A surface of leucine, valine and aromatic side chains, bordered by polar groups and open loops, sets a binder two chemical tasks: to shield the nonpolar atoms from water, and to leave the polar ones with hydrogen-bond partners. The site considered here, on a glycosyltransferase subfamily 4-like N-terminal domain-containing protein from Cyanophyceae, is such a surface, and the binder is a nanobody of 113 residues. All structures and binding effects described below are predicted by computation, not measured in a laboratory.

Target sequence: MSRKLLFISTPVGFLGSGDGGGVELTIYNLARTLNKQGYAVRVVAPEASQLHDIPLITIAGNAQISAQSQGREAPILMPENAVLANMWHYAQQVQNEYDLIVNFAYDWLPFYLTPFFATPVAHLVSMASVSLAMDHIIPGLPR

Starting nanobody: QVQLQESGGGLVQPGGSLRLSCAASGTDFPIILMGWYRQAPGKERELVASIFVNGFTYYAESVEGRFTISRDNVKNTLYLQMNSLKPEDTAMYYCRDFVSRSWGQGTQVTVSS

Residues are numbered sequentially along each chain, not by an antibody scheme. Each variant is built on the baseline, the best design so far, and compared with it. The starting nanobody, which has no reliably predicted position on the target, is the initial baseline.

The first variant, R101Y in CDR3, comes out behind in the prediction. A flexible, positively charged side chain becomes an aromatic one, but neither design docks convincingly, so contacts cannot explain the difference.

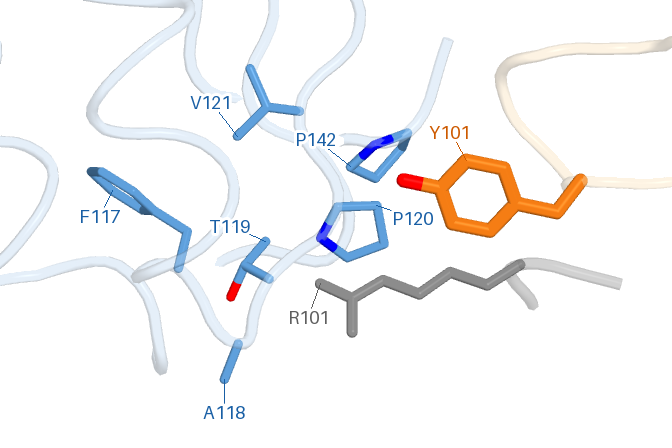
R101Y near target residues Phe117 to Val121, with the old side chain in gray, the new one in orange and the target's residues in blue. Only one of the repeated predictions is pictured each time, with dashes for its possible hydrogen bonds; the text follows the consensus of the predictions, so the two can differ.

V53A, in CDR2, also scores below the baseline. Alanine offers less nonpolar surface than valine, although with the placement still uncertain no particular contact can be blamed.

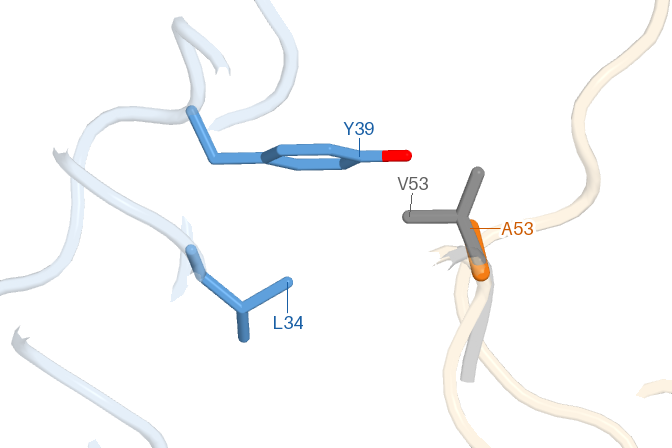
V53A beside the target's Leu34 and Tyr39.

With I31P, in CDR1, predicted binding is much stronger, and this variant becomes the baseline. The nanobody now takes up a defined pose, yet Pro31 itself makes no consistent contact with the target. Proline restricts the backbone, so it may hold the loop in a shape that lets other residues engage.

In this pose, the binder's Ile32 lies against the target's Arg3, Leu5 and Tyr39, and its Leu33 against Leu100. From CDR2, Phe52 meets a hydrophobic cluster on the target made of Leu30, Leu34, Val102 and Leu124. From CDR3, Arg96 and Arg101 form hydrogen bonds to the target's backbone at Arg143 and Ala118, respectively.

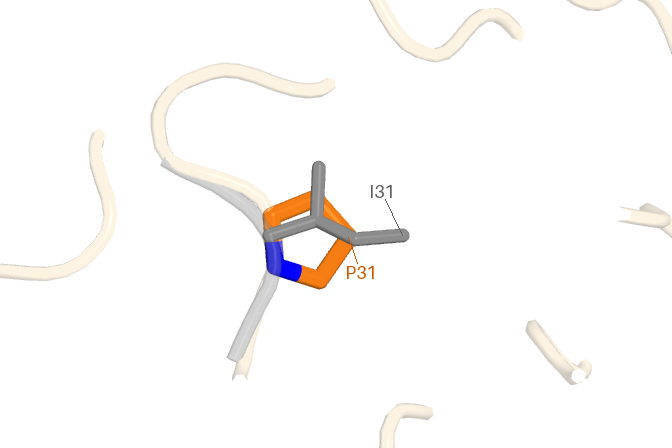
I31P, with no target residue near enough to be drawn.

The combination of V53F, F56Y and R96I is strongly disfavored by the calculation. In the baseline, Val53 rests on the target's Tyr39, Phe56 covers its Leu30, and Arg96 lies along its Arg143; the variant has no dependable pose. Extra bulk at 53, a hydroxyl at 56 and the loss of a hydrogen-bonding side chain at 96 could each contribute.

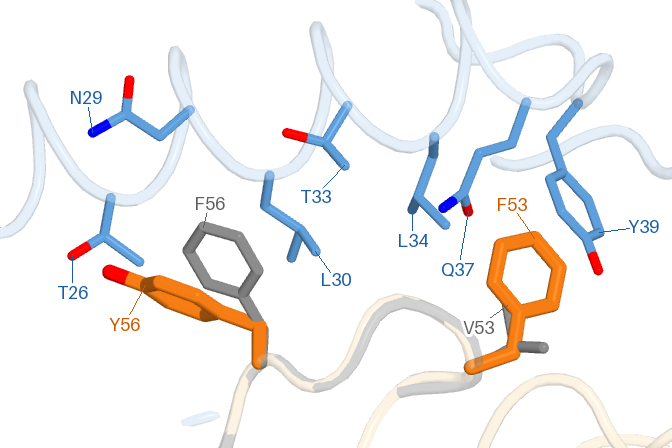
F56Y and V53F laid onto the earlier design's pose, near target residues including Leu30, Leu34 and Tyr39.

F29L, in CDR1, leaves predicted binding about the same and is not kept. Phe29 has no persistent contact, whereas Leu29 reaches the target's Arg3, as does a new hydrogen bond from the backbone of the binder's Pro30. Meanwhile the binder's Trp103 loses its hydrogen bond to the backbone of the target's Arg143. These changes may cancel, or may simply matter little.

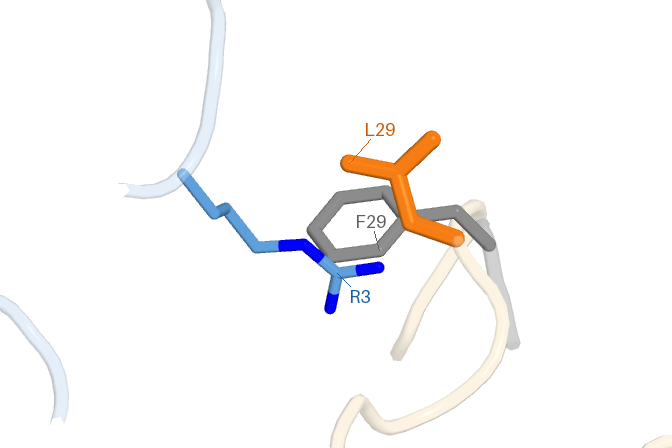
F29L next to the target's Arg3.

When I32D, F52M and F56Q are introduced together, the modelled interaction gets much weaker, and a defined pose is lost. Aspartate puts a charge where isoleucine touches the target's Leu5 and Tyr39, methionine replaces the ring in the hydrophobic cluster, and glutamine brings an amide to the target's Leu30. Poorer coverage of nonpolar surface is a plausible cause, though it cannot be assigned to one edit.

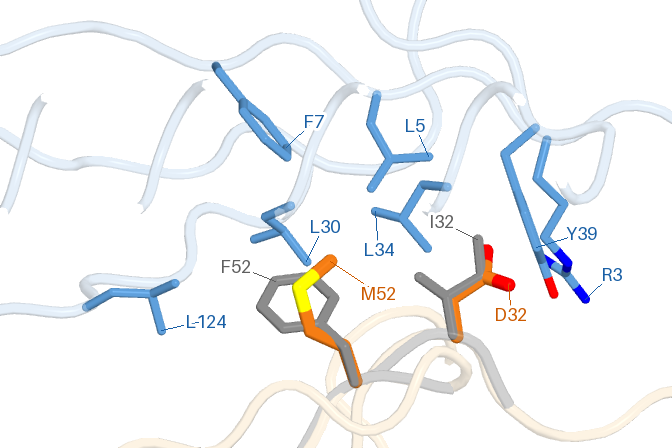
F52M and I32D laid onto the earlier design's pose, among target residues including Leu5, Leu30, Leu34, Tyr39 and Leu124.

N54L, in CDR2, scores far below the baseline. Asn54 sits against Thr33 and Leu34 of a target helix, but with leucine there the nanobody can no longer be placed with confidence. Leucine might seem a natural partner for this surface; the result suggests that the position is short of room, or that the loop benefits from a polar side chain.

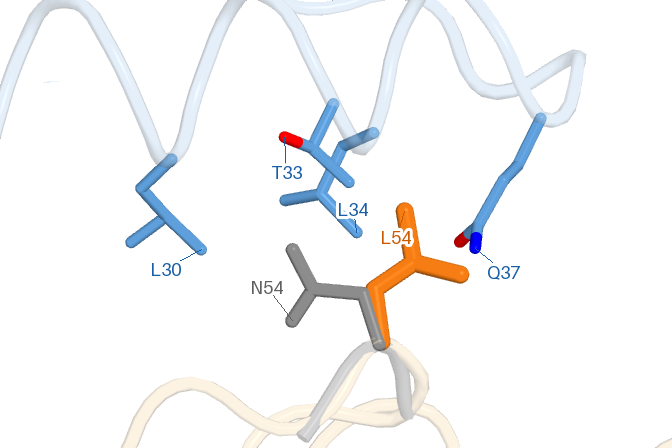
N54L laid onto the earlier design's pose, beside the target's Leu30, Thr33, Leu34 and Gln37.

A variant carrying L33T, F52I and F56Y falls far behind in the prediction, and its docking becomes uncertain. Threonine is shorter and more polar than the leucine that reaches the target's Leu100, and isoleucine probably spans the hydrophobic cluster less well than phenylalanine. Tyrosine again adds a hydroxyl near the target's Leu30. The individual costs cannot be separated.

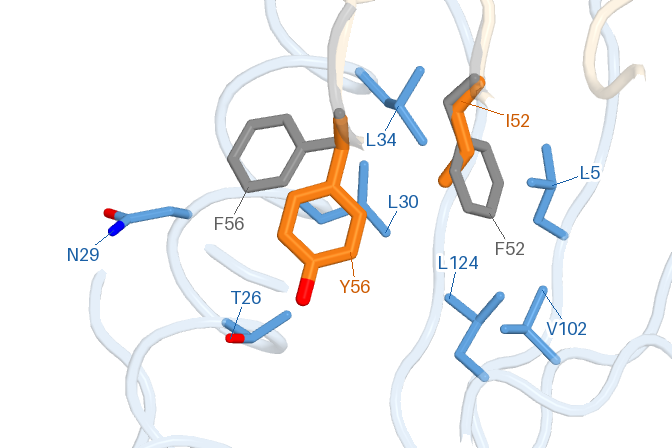
F56Y and F52I laid onto the earlier design's pose, near target residues including Leu30, Leu34, Val102 and Leu124.

With I32L, N54L and V99I, predicted binding is weaker. Each new side chain finds contacts: Leu32 adds the target's Leu100 to its partners, Leu54 adds Leu30, and Ile99 presses on Asp99, Leu100 and Pro120, which valine only grazes. The pose shifts, however. The binder's Phe29 and Pro30 gain contacts around the target's Tyr39, while its Leu33 leaves Leu100 and its Phe52 leaves Leu30 and Leu124. Leucine at 54 can therefore be accommodated in this company, but the new contacts apparently do not repay those lost at the center.

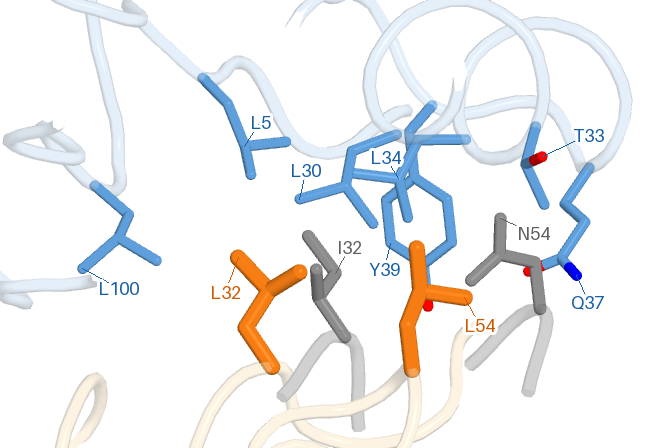
I32L and N54L with target residues including Leu5, Leu30, Thr33, Leu34 and Leu100.

The calculation heavily disfavors the set F29E, L33E and R101F, for which no credible pose emerges. Phe29 has no steady contact to lose, but Glu33 places a charge where leucine meets the target's Leu100. Phenylalanine at 101 cannot reproduce arginine's side-chain hydrogen bonding and presents a rigid ring to the target's Pro120. Either of these last two changes could be responsible.

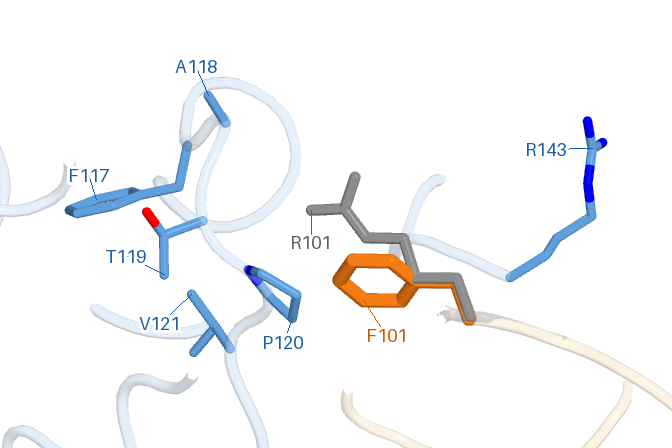
R101F laid onto the earlier design's pose, near target residues Phe117 to Val121 and Arg143.

R101Y, now made on the Pro31 baseline, scores far below it. Arg101 bonds to the backbone of the target's Ala118 and lies against Pro120, whereas the tyrosine variant has no settled position. A broad ring may fit poorly where a slender chain runs along this loop.

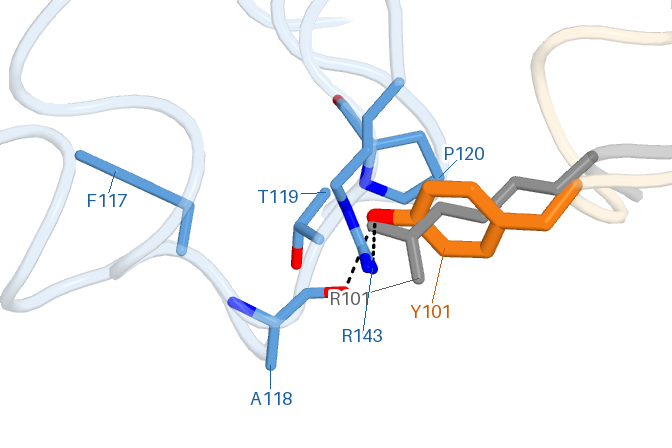
R101Y beside target residues Phe117 to Pro120 and Arg143.

R101I makes the modelled interaction much weaker as well, again leaving the pose unresolved. Isoleucine is nonpolar and branches close to the backbone, so nonpolar character alone appears insufficient for sitting beside the target's Pro120.

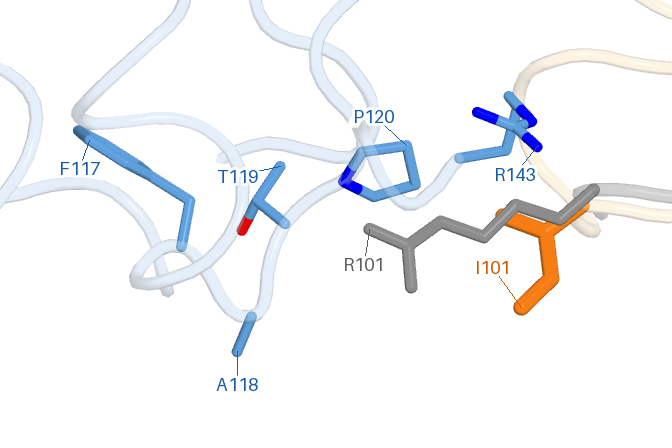
R101I beside target residues Phe117 to Pro120 and Arg143.

Together, F29W, I32L and R101K come out level in the prediction, and the baseline is retained. Trp29 makes no lasting contact, and Leu32 keeps isoleucine's partners while adding the target's Leu100. Lys101 preserves both the bond to the target's Ala118 and the contact with Pro120, as befits another long, flexible cation. Elsewhere, the binder's Phe52 loses touch with Leu34, and its Tyr58 and Arg96 lose hydrogen bonds to the target's backbone at Val125 and Arg143, with no evident net cost.

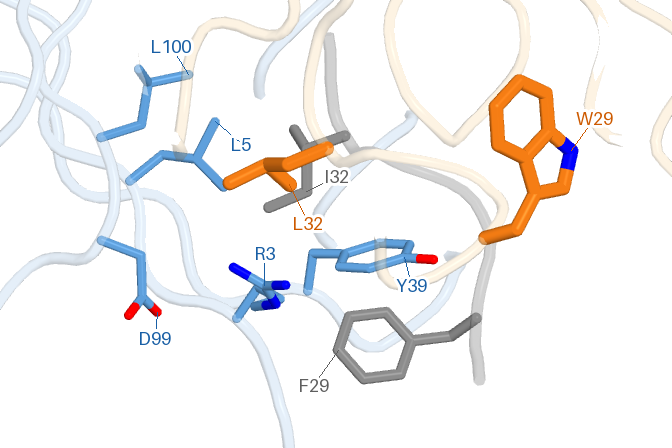
I32L and F29W near target residues including Arg3, Leu5, Tyr39 and Leu100.

The variant with I32T, N54S and R96K comes out behind in the prediction. Thr32 keeps the target's Leu5 and Tyr39 but not Arg3, Ser54 only brushes the helix, and Lys96 has no regular partner. The hydrogen bonds from binder positions 96 and 103 to the target's Arg143 both disappear. All three side chains are smaller than before, and together they seem to leave the interface too loosely filled.

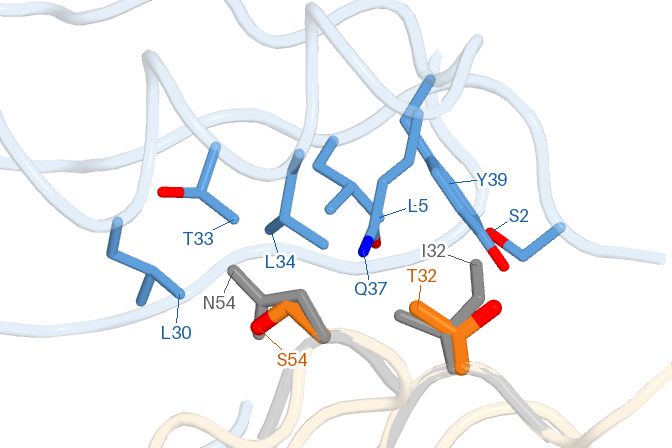
I32T and N54S with target residues including Leu5, Thr33, Leu34 and Tyr39.

F29D, I32V and N54T together are favored by the calculation, and all three pass into the new baseline. Asp29 makes no steady contact, Val32 holds the target's Leu5 and Tyr39 while releasing Arg3, and Thr54 keeps asparagine's contacts with Thr33 and Leu34. The binder's Trp103 also lets go of the target's Arg143, so added contacts do not explain the gain. Aspartate may suit a position open to solvent, and the compact valine and threonine may fit more comfortably, but no edit can be credited alone.

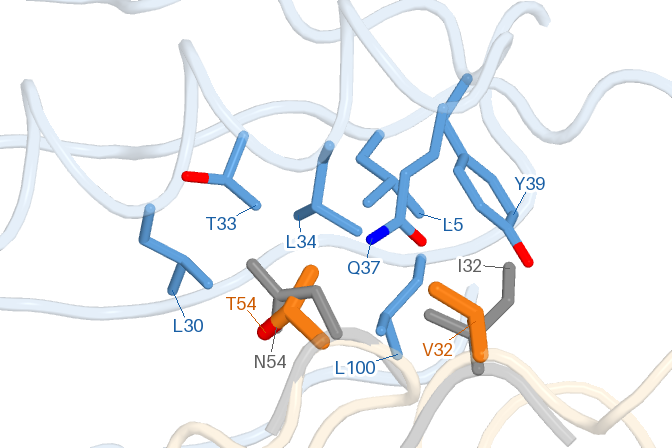
I32V and N54T with target residues including Leu5, Thr33, Leu34 and Tyr39.

On this baseline, R101Q produces essentially no change in predicted binding and is not carried forward. Gln101 still lies against the target's Pro120 but lacks the hydrogen bond to Ala118. Neither that bond nor the positive charge seems essential here. What arginine, lysine and glutamine share, unlike tyrosine and isoleucine, is a flexible stem with a polar tip.

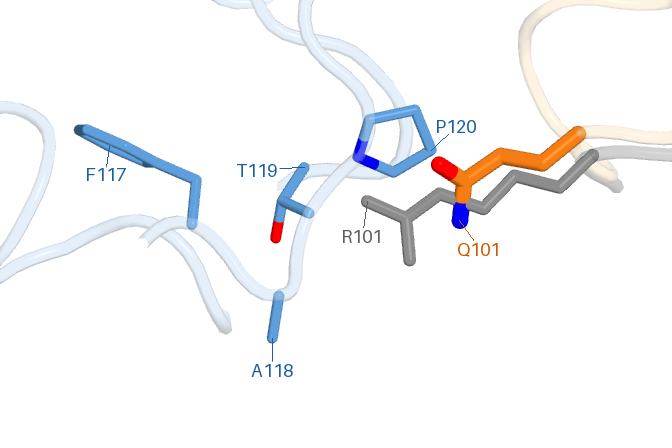
R101Q next to target residues Phe117 to Pro120.

Combining T54D, V99I and R101Q makes predicted binding much weaker, with no reliable pose. Since glutamine at 101 is tolerated alone, suspicion falls on the other edits or on their combination. Aspartate brings a charge to the target's Thr33 and Leu34, and isoleucine adds bulk where Val99 already meets its Leu100.

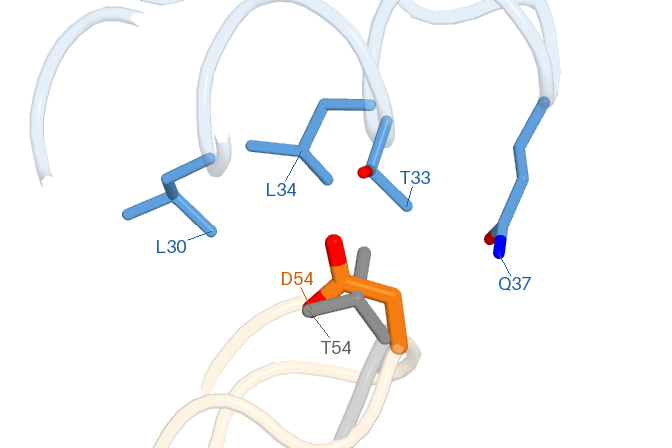
T54D laid onto the earlier design's pose, beside the target's Leu30, Thr33, Leu34 and Gln37.

The best design overall carries F29D, I31P, I32V and N54T. It comes out far ahead of the starting nanobody in the prediction, and its interface is modelled with confidence.

Final nanobody: QVQLQESGGGLVQPGGSLRLSCAASGTDDPPVLMGWYRQAPGKERELVASIFVTGFTYYAESVEGRFTISRDNVKNTLYLQMNSLKPEDTAMYYCRDFVSRSWGQGTQVTVSS

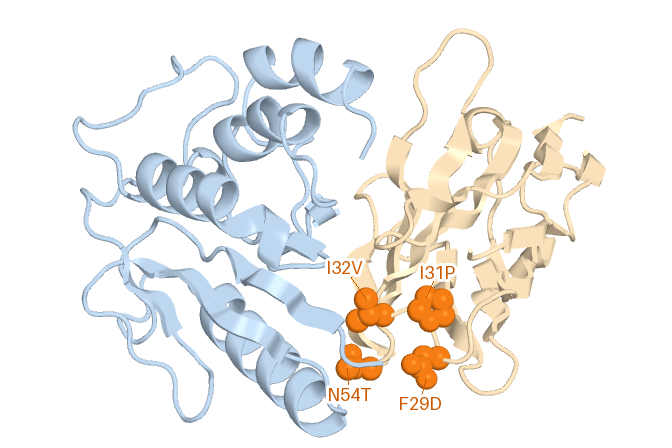
The final complex, with the target in pale blue, the binder in pale orange and the side chains that differ from the start as orange spheres.

For this target, the predictions favor a closely fitted nonpolar center, supported by proline at binder position 31. Phe52 occupies the target's cluster of Leu30, Leu34, Val102 and Leu124, flanked by Phe56 on Leu30 and Val53 on Tyr39. The binder's Val32 covers Leu5 and Tyr39, its Leu33 and Val99 cover Leu100, and its Phe98 rests on Ala122. Around this center, the binder's Tyr58 and Arg96 bond to the target's backbone at Val125 and Arg143, and framework residue Glu44 touches the target's Pro139.

Binder position 54 does best in the calculation with a compact, neutral, polar side chain such as threonine or asparagine, and 101 with a flexible, polar-tipped one such as arginine, lysine or glutamine. Position 29 is permissive. The predictions argue against leucine at 54 and against aromatic residues or isoleucine at 101. Less firmly, because the evidence comes from combined edits, they also argue against acidic residues at 32, 33 or 54 and against replacing Phe52, Phe56 or Arg96.